# Minibinder designs against a Chloroflexota DUF309 protein

The binder covered a helical surface of a DUF309 domain-containing protein from Chloroflexota, where aromatic and aliphatic side chains lay among glutamates, lysines and arginines. All structures and binding outcomes described here were computed, and none was measured.

Target sequence: MDHYLEGIRLFNAGEYWHAHEEWEWCWRRSSEPEATFYKGIIQAAAALEKWKRGQPRGMRLNYAKSRPKLVAVSPSMRGLDVADLIAAMDRFVAMGGPPAPTPRIVLDPPTAAALEAHIQTLQADPHHG

Starting minibinder, 72 residues: GELEALAEAFREELEANLSPMDVLDSIEDIKKYSPEEREVLIEVAKEWIEKSGFSEAHKEEFLEALERVRKS

Folding the sequences together gives this model.
């Protein structure tokens, strides 16, 4: 299981609780600078989960922790466009949700291809949901 | 005062956390405060952890992290 790519799939599907669980696995096995990166995206997912639960103060508090970590690993890490994520999150959090677009993770071409391959392995698993 | 406001803000931060990583991250952030502030925040965290709904294994992990902060 590629926990990093699975977290990305889940995040872009709006499954923020599960995304942050996958990335916590990554974080526990990481060293700097990737540990800061994982904390940043975990806390961005937590912010969006709080929003989804109708808890806008929780969204703001979690993103306030996330943002400086994401800035520290900007503009990109592990094929993830971190600068784009910051811009999307800034807009979404400042507006308190819609009509701001829900943030989506943008990947460089090689990582986007890896995500697609990851999705294909899930479709081959007889326990896929 | 300032310490009471800090304690209340930190308690609110802990209540917003969803996962063990978030709690551990908030605990690590205590290191960024003055010795007097750290002492207050450590006590807030200990009380919160004990009343939280996390598993005993996670609570043990959090308390171990707090002890590392105290010694740092």

In the starting model, binder helix 1 lay against target R57 and L61, and the following loop crossed target W17, H20 and A46. Helix 2 met target E24, W27, K39, I42, Q43 and K69, while helix 4 reached target R28. This binder served as the first lead, and each design was made from the lead of the moment and compared with it.

## Helices 1 and 2 and the connecting loop

Design 1 combined E12Y in helix 1 with M21K in helix 2, a change predicted to hurt binding. Binder E12 had formed a salt bridge with target R57 and rested against L61. Binder M21 had nestled among target E24, W27, K39, I42 and Q43. The variant could not be placed reliably, so its contacts were unknown. A positive charge in a partly nonpolar site beside target K39 was a plausible problem, but the two mutations were not separated.

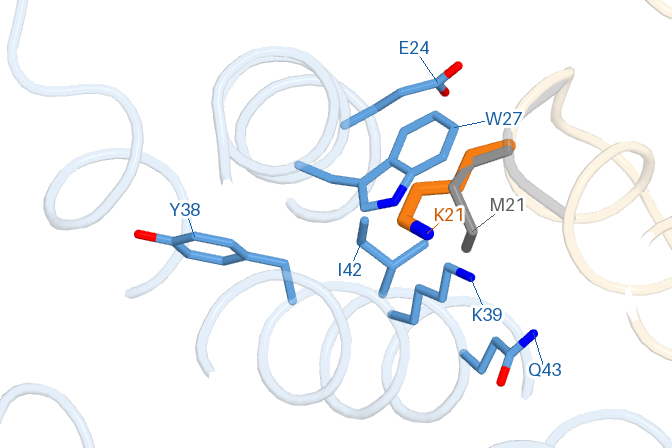
M21K laid onto the earlier design's pose near target W27, K39 and I42, with the old side chain gray, the new one orange and target residues blue. Each close-up shows one of several predicted models, with close polar atoms joined by dashes; the text counts only contacts that most of the models share.

Design 2, L18I in the loop, left an about equally good binder in the prediction. Leucine had contacted target W17, A46 and E49; isoleucine kept these neighbors and added target H20 and K50. The patch seemed to accept either aliphatic shape, and the wider contact brought no clear benefit. The current lead kept L18.

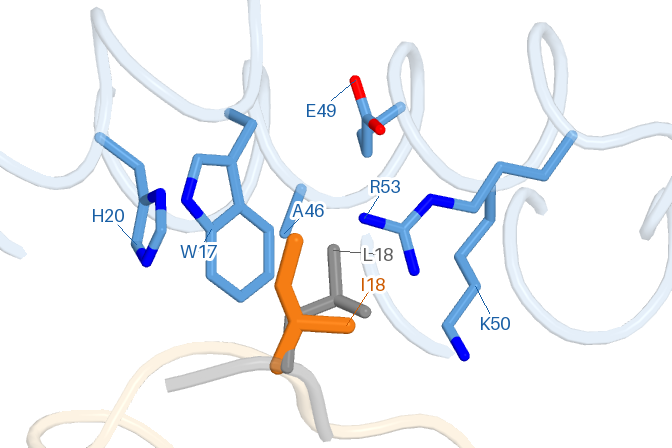
L18I beside target W17, H20, A46, E49 and K50.

Design 3 took on D25E in helix 2, and its engagement with the target was predicted to be greatly enhanced. Aspartate had made salt bridges with target K39 and K69 and a hydrogen bond with Q43. Glutamate kept the links to Q43 and K69 but lost the one to K39. Its extra methylene may have let the carboxylate meet those partners with better geometry or less strain. This design became the current lead.

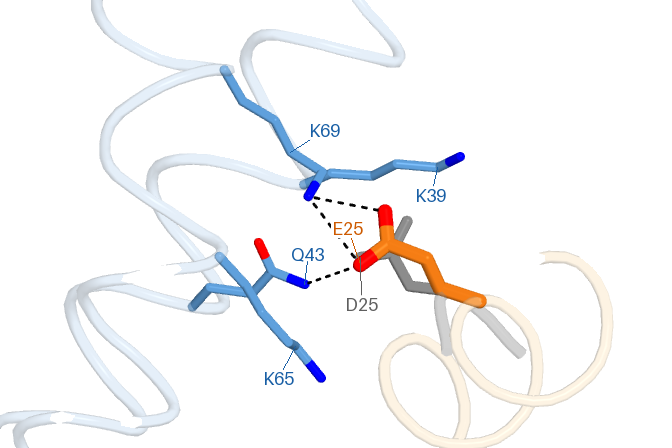
D25E among target K39, Q43, K65 and K69.

Design 4 paired A16L in helix 1 with E61K in helix 4, and the change was computed to hurt binding badly. Binder A16 had touched target L61, with backbone hydrogen bonds to target K50 and N62, while binder E61 had paired with target R28. No dependable arrangement of the complex emerged. Leucine might have crowded a close approach, and lysine might have been repelled by the arginine, but neither could be blamed individually. Both were dropped.

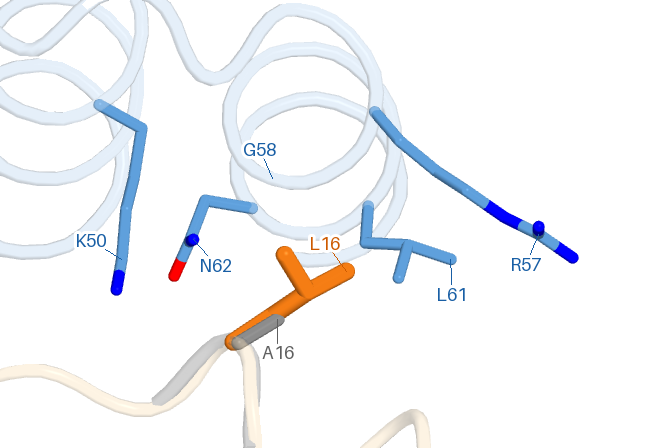
A16L laid onto the earlier design's pose near target K50, L61 and N62.

Design 5, M21A, left a far weaker predicted binder. In the current lead, methionine lay against target W27, K39, I42 and Q43, whereas the alanine variant had no trustworthy placement. A long, flexible side chain can fit between an indole ring and neighboring aliphatic groups, and cutting it back to a methyl probably removed an anchor. M21 stayed.

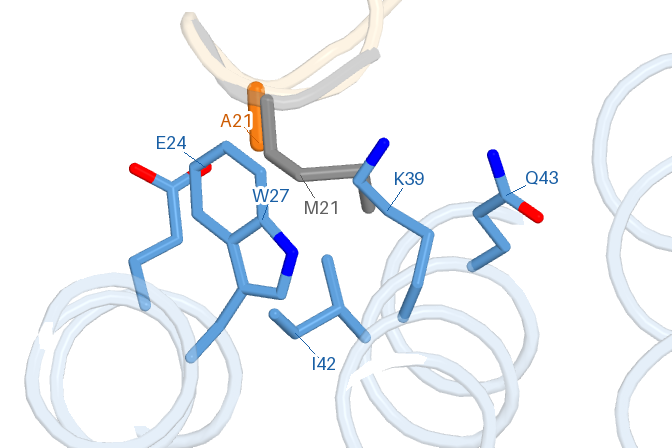
M21A near target E24, W27, K39, I42 and Q43.

Design 6 introduced E15R in helix 1 and E25S in helix 2, and engagement was expected to be severely impaired. Binder E15 had only grazed target K50, while binder E25 had bonded to target Q43 and K69. The variant's position on the target was uncertain. Serine lacked the reach and charge of glutamate, and arginine added positive charge near a lysine, so either could have contributed. Neither was kept.

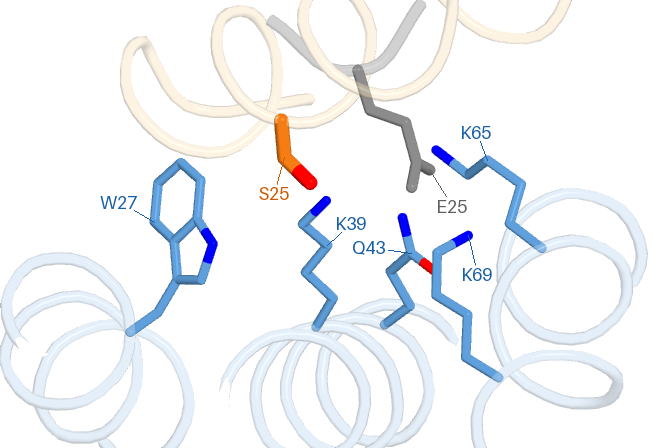
E25S near target K39, Q43, K65 and K69.

Design 7 made the loop change S19Y, which sharply hurt predicted binding. Serine had rested on target H20; tyrosine spread across target W17, H20, I42 and A46. Next door, binder L18 lost contact with target H20 and picked up K50. The ring may have pushed the loop out of a better fit, even though it touched more of the target. The current lead was unchanged.

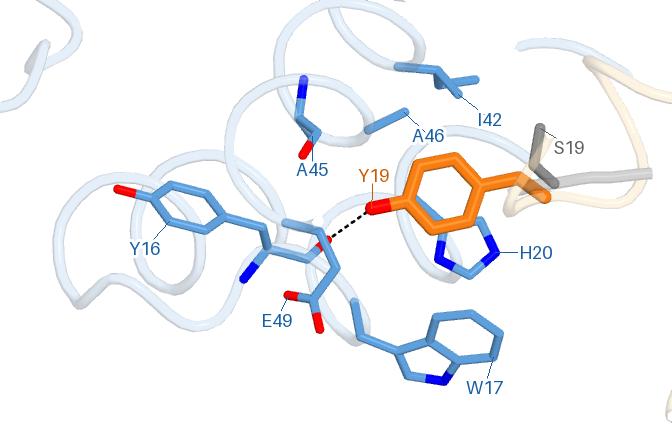
S19Y among target W17, H20, I42 and A46.

## The interface rim and the helix behind it

Design 8, L24Q in helix 2, gave a much weaker binder by computation. Leucine had made only glancing contact with target W27 and R28, and glutamine held no lasting contact. So small a difference at the interface did not explain the size of the loss. Leucine may have supported the binder's own hydrophobic packing, and it was retained.

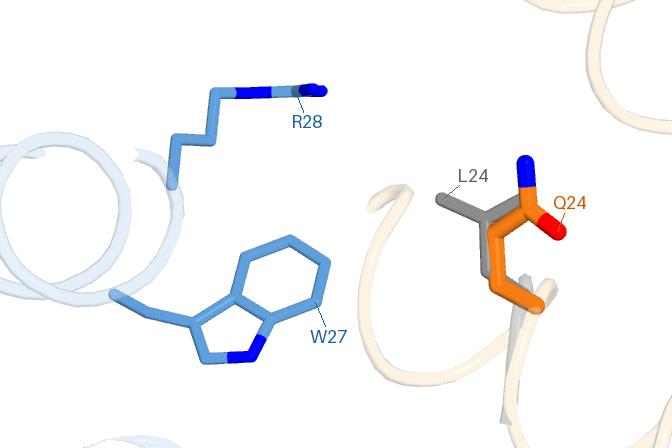
L24Q beside target W27 and R28.

Design 9 carried W48Y in helix 3, and its modelled engagement was enhanced. Neither tryptophan nor tyrosine touched the target consistently, so the contacts offered no explanation. The smaller aromatic ring might have helped the binder's helices settle together. W48Y joined D25E in the current lead.

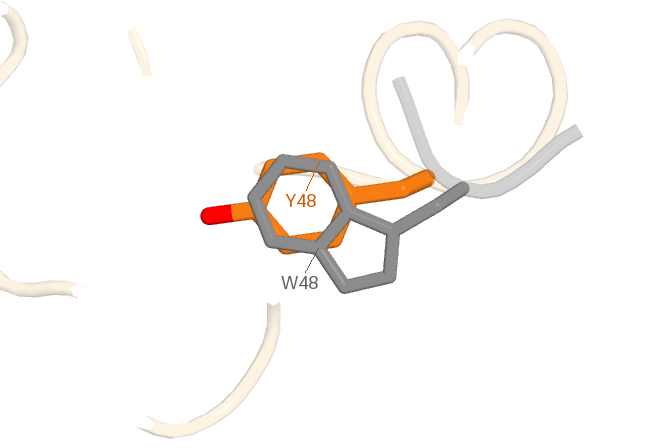
W48Y in the binder, with no target residue close enough to be drawn.

## The contact faces of helices 1 and 2

Design 10 combined M21S with the reversion E25D, a change predicted to hurt binding greatly. Binder M21 had occupied the site around target W27 and I42, with a backbone hydrogen bond to target E24, and binder E25 had reached target Q43 and K69. With both side chains shortened, no reliable bound structure was obtained. The result agreed with the earlier preference for longer residues at both positions, although it did not apportion the loss. The pair was discarded.

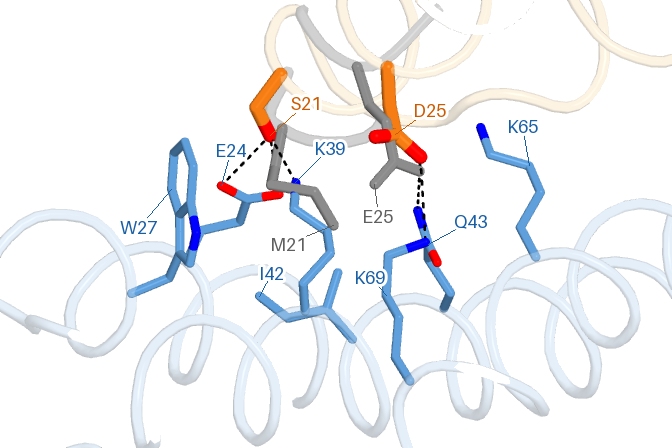
M21S and E25D near target E24, W27, I42, Q43 and K69.

Design 11, E12F, left the binder about as good as the current lead in predicted affinity. Phenylalanine still lay against target R57 and L61 but could not form glutamate's salt bridge to R57, and binder A16 lost its contact with target L61. Aromatic packing against the arginine and leucine may have offset these losses. With no clear gain, E12 stayed.

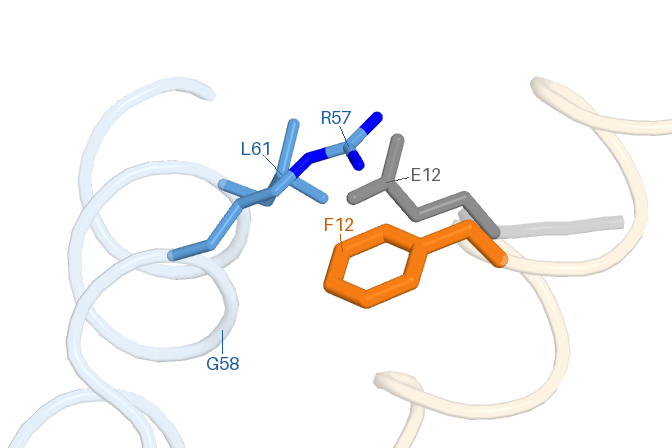
E12F beside target R57, G58 and L61.

Design 12 took on M21S alone, and its computed engagement was strongly impaired. Serine hydrogen-bonded to target E24, touched W27 and had a backbone hydrogen bond with K39, but methionine's packing against target K39, I42 and Q43 was gone. Binder E12, A16 and P20 also lost contacts with target L61, K50 and E24, respectively. New salt bridges from binder D22 and E25 to target K39 apparently could not make up for an underfilled site. The current lead kept methionine.

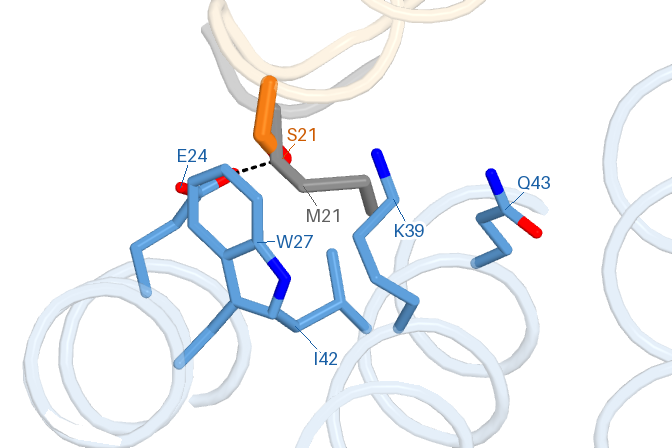
M21S among target E24, W27, K39, I42 and Q43.

## The loop and the start of helix 2

Design 13 joined N17S in the loop with K51E in helix 3, and the change helped predicted binding. Binder N17 had hydrogen-bonded to target K65, whereas serine only brushed target K50 and K65. Binder A16 also lost its backbone hydrogen bond to target K50, and position 51 had no persistent target contact before or after. The contacts did not account for the gain. A more relaxed loop or a more negative binder facing a lysine-rich surface might have, and both mutations entered the current lead.

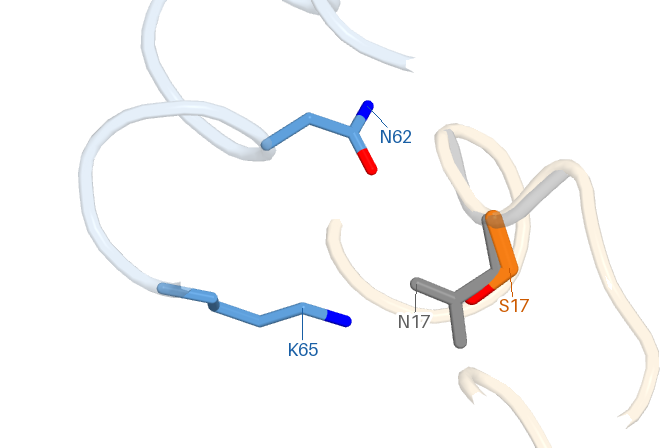
N17S near target N62 and K65.

Design 14, S19G, left a stronger binder according to the prediction. Serine had leaned on target H20, while glycine made only faint contact with target H20 and E24, and binder M21 gained packing against E24. Glycine has no side chain and permits backbone angles that are difficult for other residues, so it may have eased the turn into helix 2. That reading also fitted the poor result with tyrosine. G19 was carried forward.

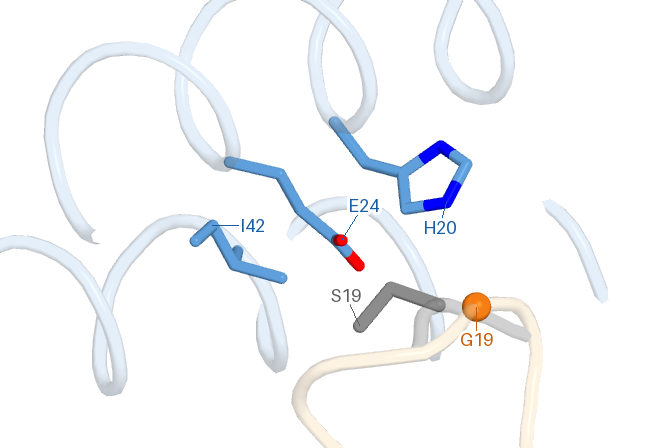
S19G near target H20, E24 and I42.

Design 15 brought together M21S and the helix 4 mutation A57E, and engagement was predicted to be impaired. Serine hydrogen-bonded to target E24 and touched W27 and K39, but did not reach I42 or Q43 as methionine had. Neither residue at binder position 57 held on to the target. Binder D22 exchanged its links to target Q43 and K65 for a hydrogen bond to H20, while binder E13 gained a salt bridge to target K65 and binder L18 met target K50. The loss was consistent with earlier replacements of M21. Its smaller size than in design 12 could not be credited to A57E, because the lead had also changed. Neither mutation was adopted.

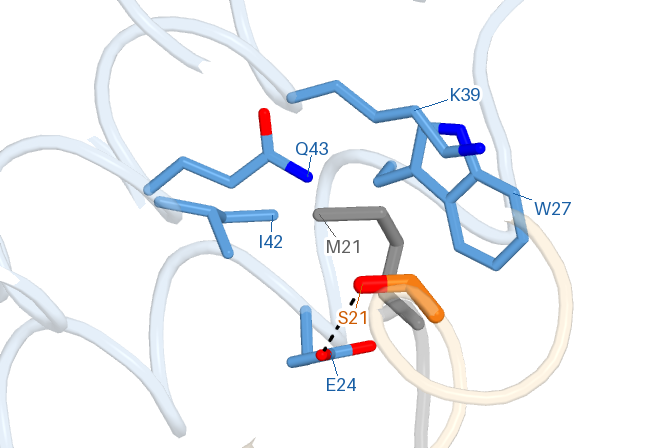
M21S beside target E24, W27, K39, I42 and Q43.

Design 16 combined D22A in helix 2 with E60A in helix 4, a change computed to help binding. Binder D22 had made a hydrogen bond to target Q43 and a salt bridge to K65; alanine only skimmed Q43. Binder position 60 had no sustained target contact in either form. Target K65 now formed salt bridges with binder E13, E25 and D29, although binder M21 lost its packing against target E24. Removing the aspartate may have freed the lysine for better-placed partners, but a contribution from E60A could not be excluded. Both mutations passed into the current lead.

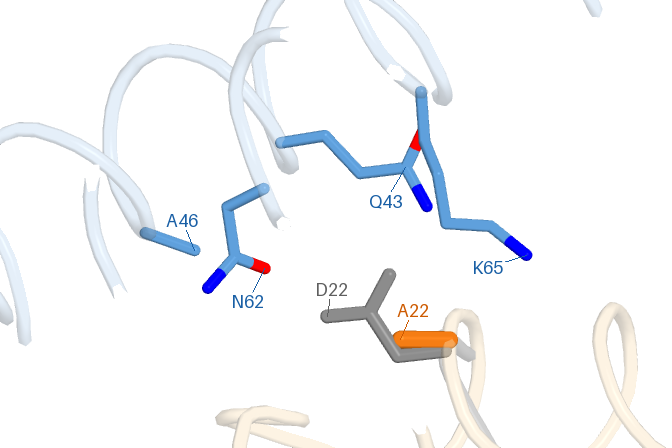
D22A near target Q43, A46, N62 and K65.

Design 17, with G19T in the loop and P20N at the start of helix 2, left a far weaker predicted binder. Threonine pressed against target H20 and I42, where glycine had hardly touched the surface. Asparagine kept proline's contact with target E24 and added a hydrogen bond to it. Binder L18 traded target H20 for K50, just as it had with S19Y. A branched residue may have displaced the loop, or losing proline may have loosened the start of the helix. The two effects were not separated, and both mutations were set aside.

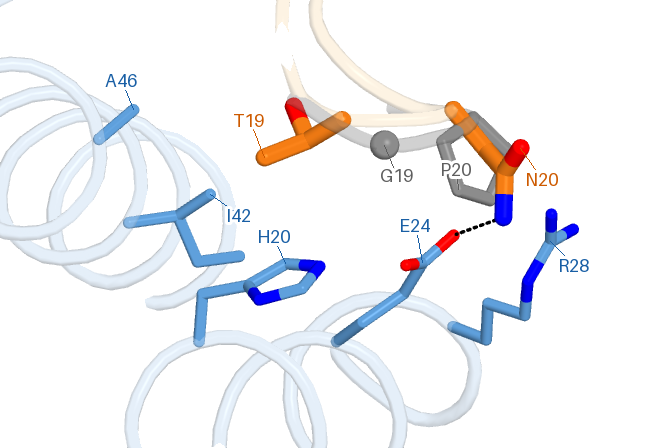
G19T and P20N near target H20, E24 and I42.

## The whole interface

Design 16 was the best overall. It carried N17S, S19G, D22A, D25E, W48Y, K51E and E60A, had a confidently modelled interface, and was predicted to bind far better than the starting binder.

Final sequence: GELEALAEAFREELEASLGPMAVLESIEDIKKYSPEEREVLIEVAKEYIEESGFSEAHKAEFLEALERVRKS

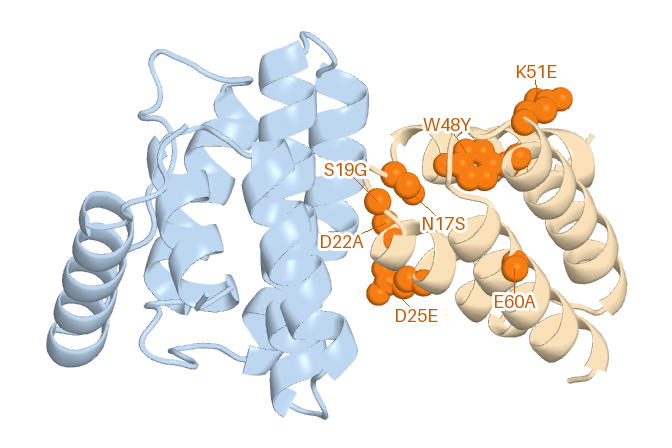
The whole final complex, with the target pale blue, the binder pale orange and the side chains that differ from the start shown as orange spheres.

The predictions favored a long, nonpolar methionine at binder position 21, set against target W27, K39, I42 and Q43. At position 25 they favored glutamate, which reached target Q43, K65 and K69, with binder E13 and D29 also pairing with K65. In the loop, leucine or isoleucine at position 18 covered target W17 and A46, and glycine did best at position 19. Position 12 accepted either glutamate or phenylalanine against target R57. Binder A16, P20 and E61 held contacts with target L61, E24 and R28, respectively, but were changed only in pairs, so their individual requirements remained open.

The predictions also favored tyrosine at binder position 48, away from the interface, and the pairs N17S with K51E and D22A with E60A. They disfavored shortening M21 or E25, putting bulk at position 19 and replacing L24 with polar glutamine. Every design that introduced lysine or arginine also fared worse, although each carried a second mutation. Overall, they favored a filled methionine site, a compact loop and well-placed acidic side chains over simply adding contacts.